# Reshaping a nanobody against the co-chaperone Jac1

A methionine on a helix, surrounded by acidic side chains, lay at the heart of the site where a nanobody was modelled on Jac1, the mitochondrial J-type co-chaperone of Schizosaccharomyces pombe. Every structure and every effect on binding described here was computed rather than measured.

Target sequence: FHSSSCQSEAKNFYKQFEGDISDPPPKGPFDIDLGALKSSYLRKMKTLHPDVAQGKDAALAQRDSAELSKAYNTLKAPLTRAEYILQLQGINPVSEDISNSDPEFLMEIMDVHENISASRDSPEKLLQLSQENQGRKVQEINEIRKAMESSNWDSALLYVNRLRYWNTIDKILHDL

Starting nanobody: EVQLVESGGGLVQPGGSLTLSCAASGFTFSSNHLAWYRQAPGKKRELVAGITSGGSTVYMDSVKGRFTISRDNAKNSVYLQMNSLRAEDTAVYYCATRTWGSYTYMDVWGQGTLVTVSS

Computed backbone of the complex, before any changes:
Amino acid sequence: FHSSSCQSEAKNFYKQFEGDISDPPPKGPFDIDLGALKSSYLRKMKTLHPDVAQGKDAALAQRDSAELSKAYNTLKAPLTRAEYILQLQGINPVSEDISNSDPEFLMEIMDVHENISASRDSPEKLLQLSQENQGRKVQEINEIRKAMESSNWDSALLYVNRLRYWNTIDKILHDL
Amino acid sequence: EVQLVESGGGLVQPGGSLTLSCAASGFTFSSNHLAWYRQAPGKKRELVAGITSGGSTVYMDSVKGRFTISRDNAKNSVYLQMNSLRAEDTAVYYCATRTWGSYTYMDVWGQGTLVTVSS
Repeated sequence: FHSSSCQSEAKNFYKQFEGDISDPPPKGPFDIDLGALKSSYLRKMKTLHPDVAQGKDAALAQRDSAELSKAYNTLKAPLTRAEYILQLQGINPVSEDISNSDPEFLMEIMDVHENISASRDSPEKLLQLSQENQGRKVQEINEIRKAMESSNWDSALLYVNRLRYWNTIDKILHDL
Repeated sequence: EVQLVESGGGLVQPGGSLTLSCAASGFTFSSNHLAWYRQAPGKKRELVAGITSGGSTVYMDSVKGRFTISRDNAKNSVYLQMNSLRAEDTAVYYCATRTWGSYTYMDVWGQGTLVTVSS
């Protein structure tokens, strides 16, 4: 069986960095060597930049550099990487909101929002909330790694949805 | 030290009511969210109801409309009013809280109080 997204040369972001990073789960690990990914991105971008392109291929180089940038930005972050891997498996990464079926998670989300609101005038408390949220993100990323490396795609989707909530919380705390 | 002490469990007939109480000490109660969990024999511990520091509440689906969680910050207490009790509500009920700065959602637990619903 094939996913149509797995057959698309332009849409397989891992193939943009073939030879420099491992295959995605289930064949390879969820984690990416981010140094290797960044080095590969910068080297390939250098040859595709419009200023160094020759002749009539400048427009093609600009399109290819945009595609490479999209692949890099997707793979470098755990949430977008995980969403992309789910897409490769034919799974919609934005499925039904699981907070409505998990009251414990819903309560945790509500408590964090209330604590942020109550702490708006305290930089020390806001820093502590941000540190707590980083811990939550690490926990979800660990569960995503476990699920994907054991091909437990239902569990992977669950923890991707949870991580998405914590990333939203991060943005709220950063923008304060 | 942070302590949670549950009380109010007992034997009750189906359709009956119980009120569980949880007395808290050793922390700033008004800044903590609290929850009631339960564990039936051979089952995983599950959230029953929770109340945030700001008073927002959540309930598991099977208890909505029958159970009410509340808190009294002056008495450092949280309560679970259980109405229309059913046999499947039989479990040990635990009070739990998340302390400030913890990455673990619930990191302090009481010893539990047994609720038995039997005809």

Residues are numbered sequentially along each chain, not by an antibody scheme. The methionine, target Met107, initially touched binder His33 in CDR1 and Val58 in CDR2. Binder Thr52, Gly54 and Ser56 hydrogen-bonded to target Glu114, while framework residues Tyr37 and Leu47 met target Glu104. This design served as the first lead.

## V58W

The binder was changed by V58W in CDR2, with no net effect on predicted binding. Valine had rested against target Leu106, Met107 and Met110; tryptophan kept Met107 but exchanged the others for Pro103. Binder His33 also moved from target Asp111 to Glu108. The extra bulk seemed only to redistribute contacts, and Val58 stayed.

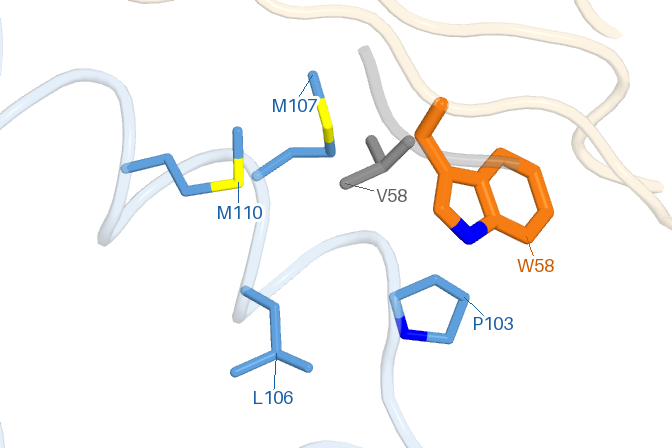
V58W beside target Pro103, Leu106, Met107 and Met110, with the old side chain gray, the new one orange and target residues blue. These views use one predicted model apiece and draw its polar contacts as dashes; the text follows the consensus of the predictions, so the two can differ.

## Y103T

The computed outcome of Y103T in CDR3 was probably a loss of engagement. Tyrosine had made no steady target contact, whereas threonine hydrogen-bonded to target Arg136. However, the pose shifted, and binder Tyr37 lost its packing against target Glu104. The new bond may not have repaid that disturbance, and the swap was dropped.

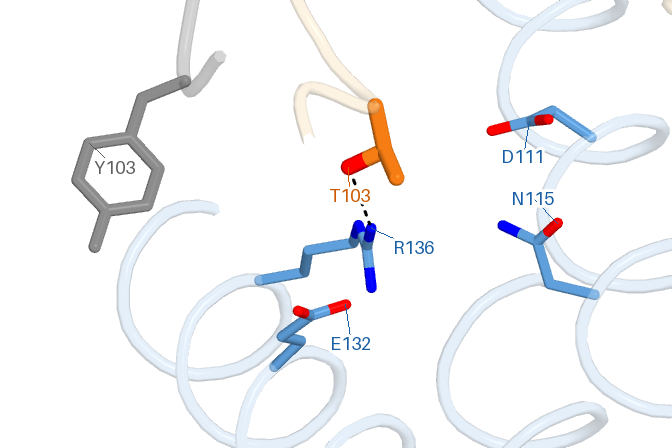
Y103T near target Asp111, Asn115, Glu132 and Arg136, with the old binder laid onto the new pose.

## H33Y

The predicted grip of the H33Y variant tightened. Both side chains lay against target Met107 and Asp111, but tyrosine lacked histidine's hydrogen bond to Asp111. The contacts alone did not explain the gain, although a more hydrophobic side chain may have suited the methionine. This mutant became the current lead.

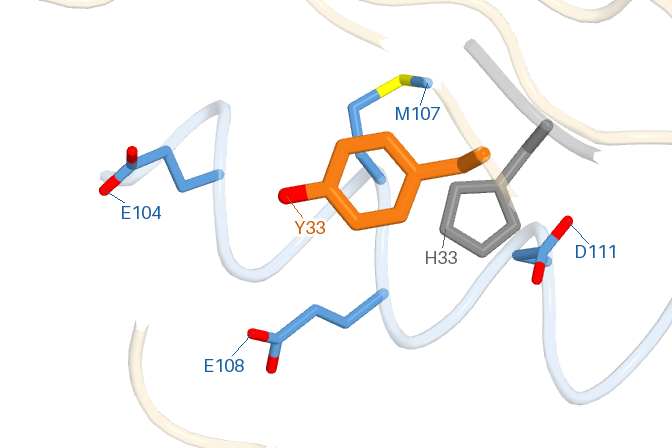
H33Y among target Glu104, Met107, Glu108 and Asp111.

## S53H/S56T/G101V

The S53H/S56T/G101V mutant was expected to bind less avidly than the current lead. In CDR2, His53 kept serine's hydrogen bonds to target Asp111 and Asn115 and added packing, while Thr56 still bonded to target Glu114 and now touched Met110. Binder position 101 had no lasting contact either way.

Elsewhere, binder Thr52 left target Met110, and binder Arg98 approached target Arg162. Repulsion between the arginines may have contributed, but no single swap could be blamed. None was kept.

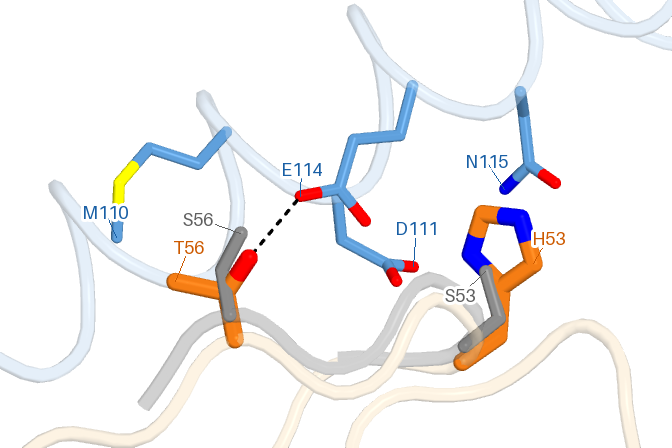
S53H and S56T beside target Met110, Asp111, Glu114 and Asn115.

## Y33M/T97A/S102K

Engineered into the current lead, Y33M/T97A/S102K preserved predicted binding. Binder Met33 covered target Met107 and Asp111 as tyrosine had, and also reached Glu108. CDR3 positions 97 and 102 made no consistent target contact before or after. In this combination a flexible hydrophobic chain apparently stood in for the ring, and the lead was unchanged.

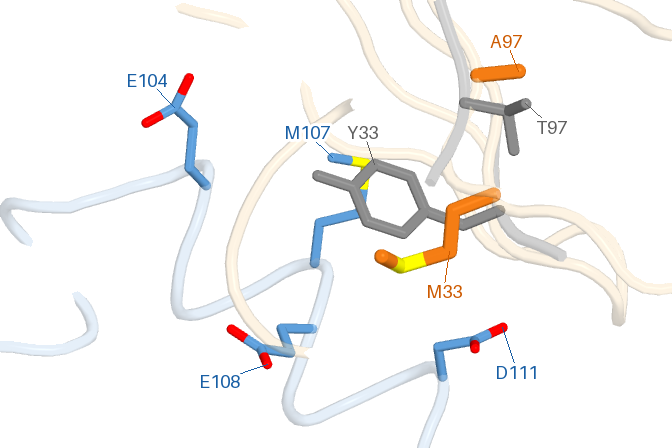
Y33M and T97A with target Glu104, Met107, Glu108 and Asp111.

## S31N/I51V/S56K

Computationally, the binder carrying S31N/I51V/S56K bound unfavorably compared with the current lead. Binder positions 31 and 51 only grazed the target in either form. Lys56 leaned on target Met110 but gave up serine's hydrogen bond to Glu114, and binder Ser53 lost its bonds to target Asp111 and Asn115.

A positive charge near acidic residues can look attractive, yet lysine may have been too long for this close polar network. The swaps, tested only together, were discarded.

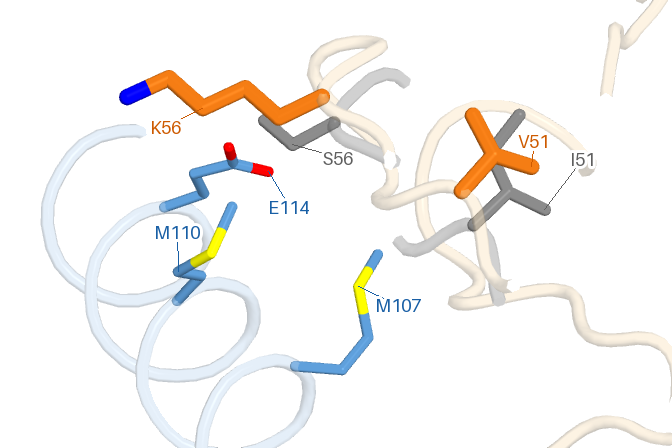
S56K and I51V near target Met107, Met110 and Glu114.

## Y33V

Changing the binder by Y33V had no net effect on modelled binding. Valine touched the same target residues as tyrosine, Met107 and Asp111, and binder Arg98 gained a salt bridge to that aspartate. This single swap suggested that hydrophobic contact mattered more here than an aromatic ring. The current lead retained Tyr33.

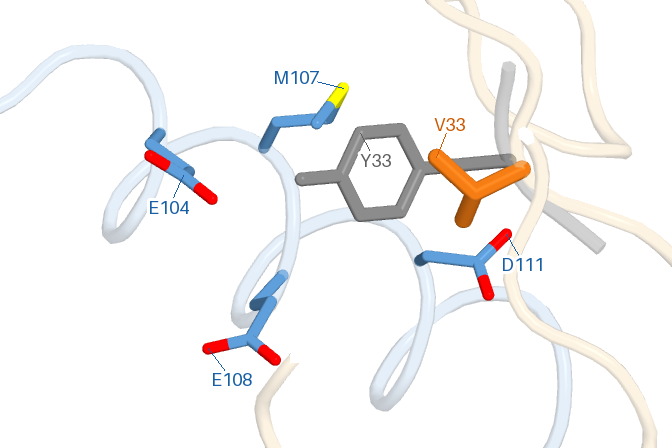
Y33V facing target Glu104, Met107, Glu108 and Asp111.

## T99V/G101S/S102K

The predicted outcome of T99V/G101S/S102K was a large improvement in engagement. CDR3 positions 99 and 101 still had no stable target partner. Lys102, unlike the serine before it, packed against target Gln131 and formed a backbone-to-backbone hydrogen bond with Glu132. Binder Trp100 settled onto target Gly135 and Arg136, and binder Tyr103 onto target Gln131.

S102K had appeared earlier without making contact, so the combination may have seated the loop along this second helical stretch. All three swaps entered the current lead.

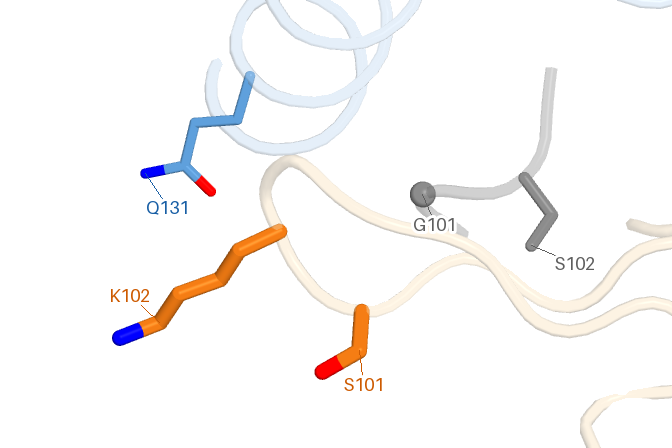
S102K and G101S near target Gln131, with the old binder laid onto the new pose.

## S31E

The modelled grip of the S31E variant neither tightened nor loosened. In CDR1, glutamate kept serine's backbone hydrogen bond to target Asn115 and added a salt bridge to Lys125, while binder Tyr105 slipped off target Gln139. Charged groups give up water to pair, which may have limited the benefit. The swap was not retained.

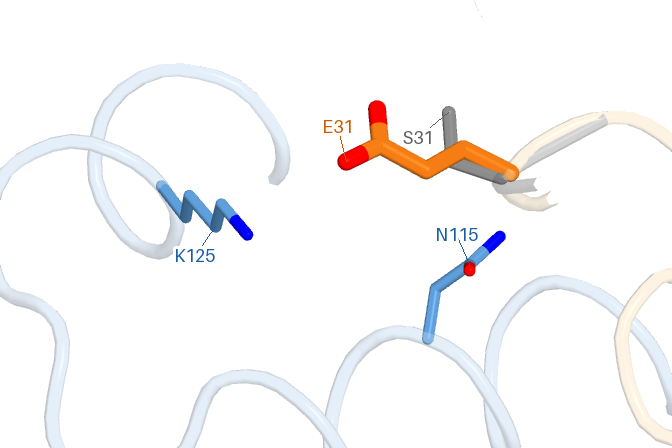
S31E with target Asn115 and Lys125.

## N32Y/Y33W

The N32Y/Y33W mutant was expected to bind about as well as the current lead. Binder Asn32 had brushed target Asp111, whereas Tyr32 found no regular partner. Trp33 reproduced tyrosine's packing on target Met107 and Asp111, and binder Ser31 lost its backbone bond to target Asn115. The larger rings reached nothing new, and the lead stood.

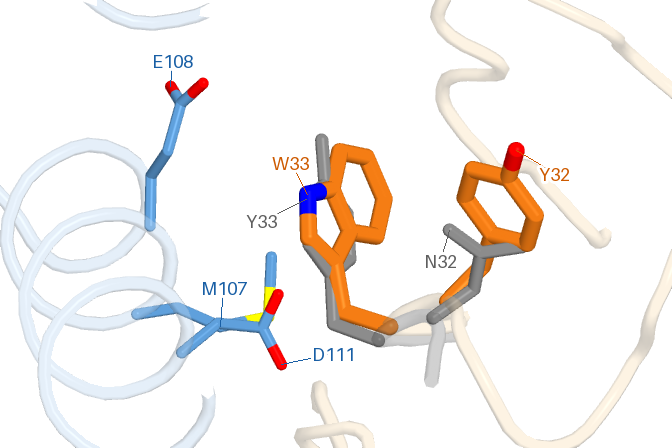
Y33W and N32Y beside target Met107, Glu108 and Asp111.

## S31Y/Y103H

Built into the current lead, S31Y/Y103H preserved computed binding. Binder Tyr31 kept the backbone bond to target Asn115 and added packing against Lys125. Binder His103 still touched target Gln131 and bonded to its backbone, but lacked tyrosine's contact with Gln134. Binder Tyr37 also stopped packing against target Glu104. Gains and losses appeared to cancel, and neither swap was adopted.

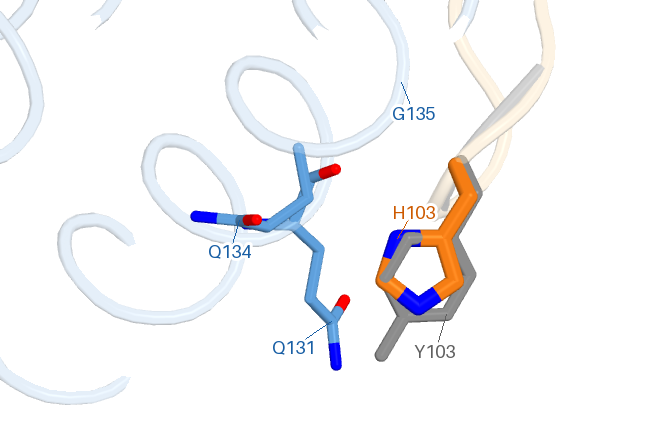
Y103H alongside target Gln131, Gln134 and Gly135.

## S31H/W100N

Computationally, the binder carrying S31H/W100N bound far less favorably than the current lead. Binder Trp100 had spanned target Glu132, Gly135 and Arg136; asparagine held none of them. His31 lost the backbone bond to target Asn115, and binder Lys102 and Tyr103 lost contacts with target Glu132 and Gln131, respectively.

Glycine leaves room on a helix for a broad ring, so removing tryptophan was the likelier cause, though it was not tested alone. Both swaps were rejected.

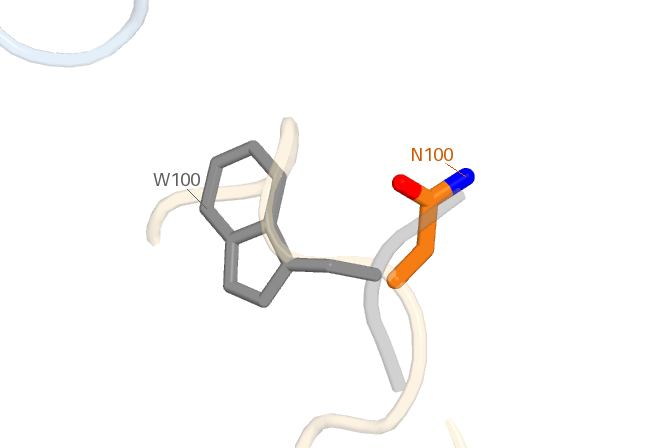
W100N with the old binder laid onto the new pose and no target residue close enough to draw.

## N32R/T104G

The binder was changed by N32R/T104G, and no net effect on predicted binding followed. Arg32 replaced a faint contact with target Asp111 by a salt bridge to Glu132, while binder Gly104 skimmed target Gly135, where threonine had made no firm contact. Binder Trp100 gained contacts with target Glu108 and Gln139.

In return, binder Arg98 lost its salt bridge to target Glu108, and binder Lys102 its backbone bond to target Glu132. The exchange seemed even, and the lead remained.

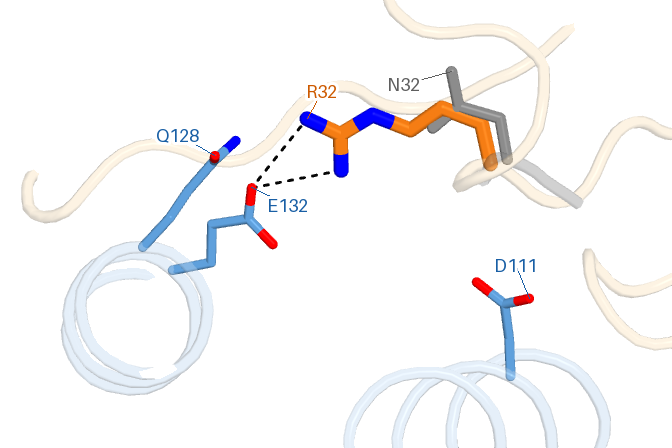
N32R near target Asp111, Gln128 and Glu132.

## S30D/S31R/N32Y/Y33W/V99I

The computed outcome of S30D/S31R/N32Y/Y33W/V99I was improved engagement. Binder Arg31 traded the backbone bond to target Asn115 for packing there and a salt bridge to Glu132. Binder Trp33 still covered target Met107 and Asp111 and now hydrogen-bonded to Glu108. Binder positions 30, 32 and 99 had little or no target contact before or after.

N32Y/Y33W alone had been neutral, so the gain apparently required at least one of the other swaps. Arg31 was a plausible contributor but was never isolated. All five were carried forward.

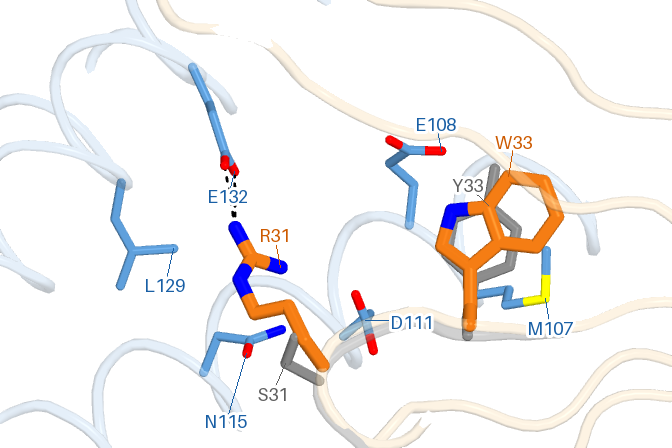
Y33W and S31R with target Met107, Glu108, Asp111, Asn115, Leu129 and Glu132.

## The resulting design

The best design overall carried S30D/S31R/N32Y/H33W/T99I/G101S/S102K relative to the start. It was predicted to bind far better than the starting nanobody, with a confidently modelled interface.

Final sequence: EVQLVESGGGLVQPGGSLTLSCAASGFTFDRYWLAWYRQAPGKKRELVAGITSGGSTVYMDSVKGRFTISRDNAKNSVYLQMNSLRAEDTAVYYCATRIWSKYTYMDVWGQGTLVTVSS

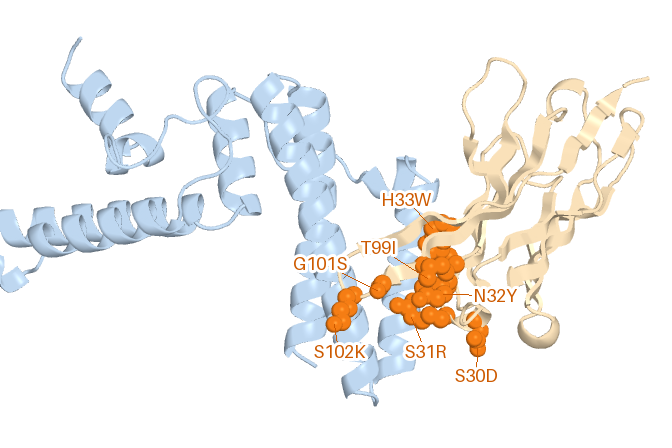
The whole final complex, with the target pale blue, the binder pale orange and side chains that differ from the start as orange spheres.

## What Jac1 wanted from a binder

The predictions favored hydrophobic cover over target Met107, bordered by hydrogen bonds. At binder position 33, tyrosine outperformed histidine, valine matched tyrosine, and methionine and tryptophan were accommodated in combinations. Valine sufficed at binder position 58, while Tyr37 and Leu47 held the edge at target Glu104. Small CDR2 residues, Thr52, Ser53, Gly54 and Ser56, supplied bonds to target Asp111, Glu114 and Asn115.

Along the second helical stretch, the favored designs placed the broad ring of binder Trp100 over target Gly135 and Arg136, and another ring, binder Tyr103, against target Gln131. In the best design, target Glu132 was met by the backbone of binder Lys102 and the long, positive side chain of Arg31.

The predictions argued against combinations that enlarged binder Ser56 or removed Trp100, and probably against threonine at binder position 103. They also gave little reward for a new salt bridge that came with the loss of existing contacts.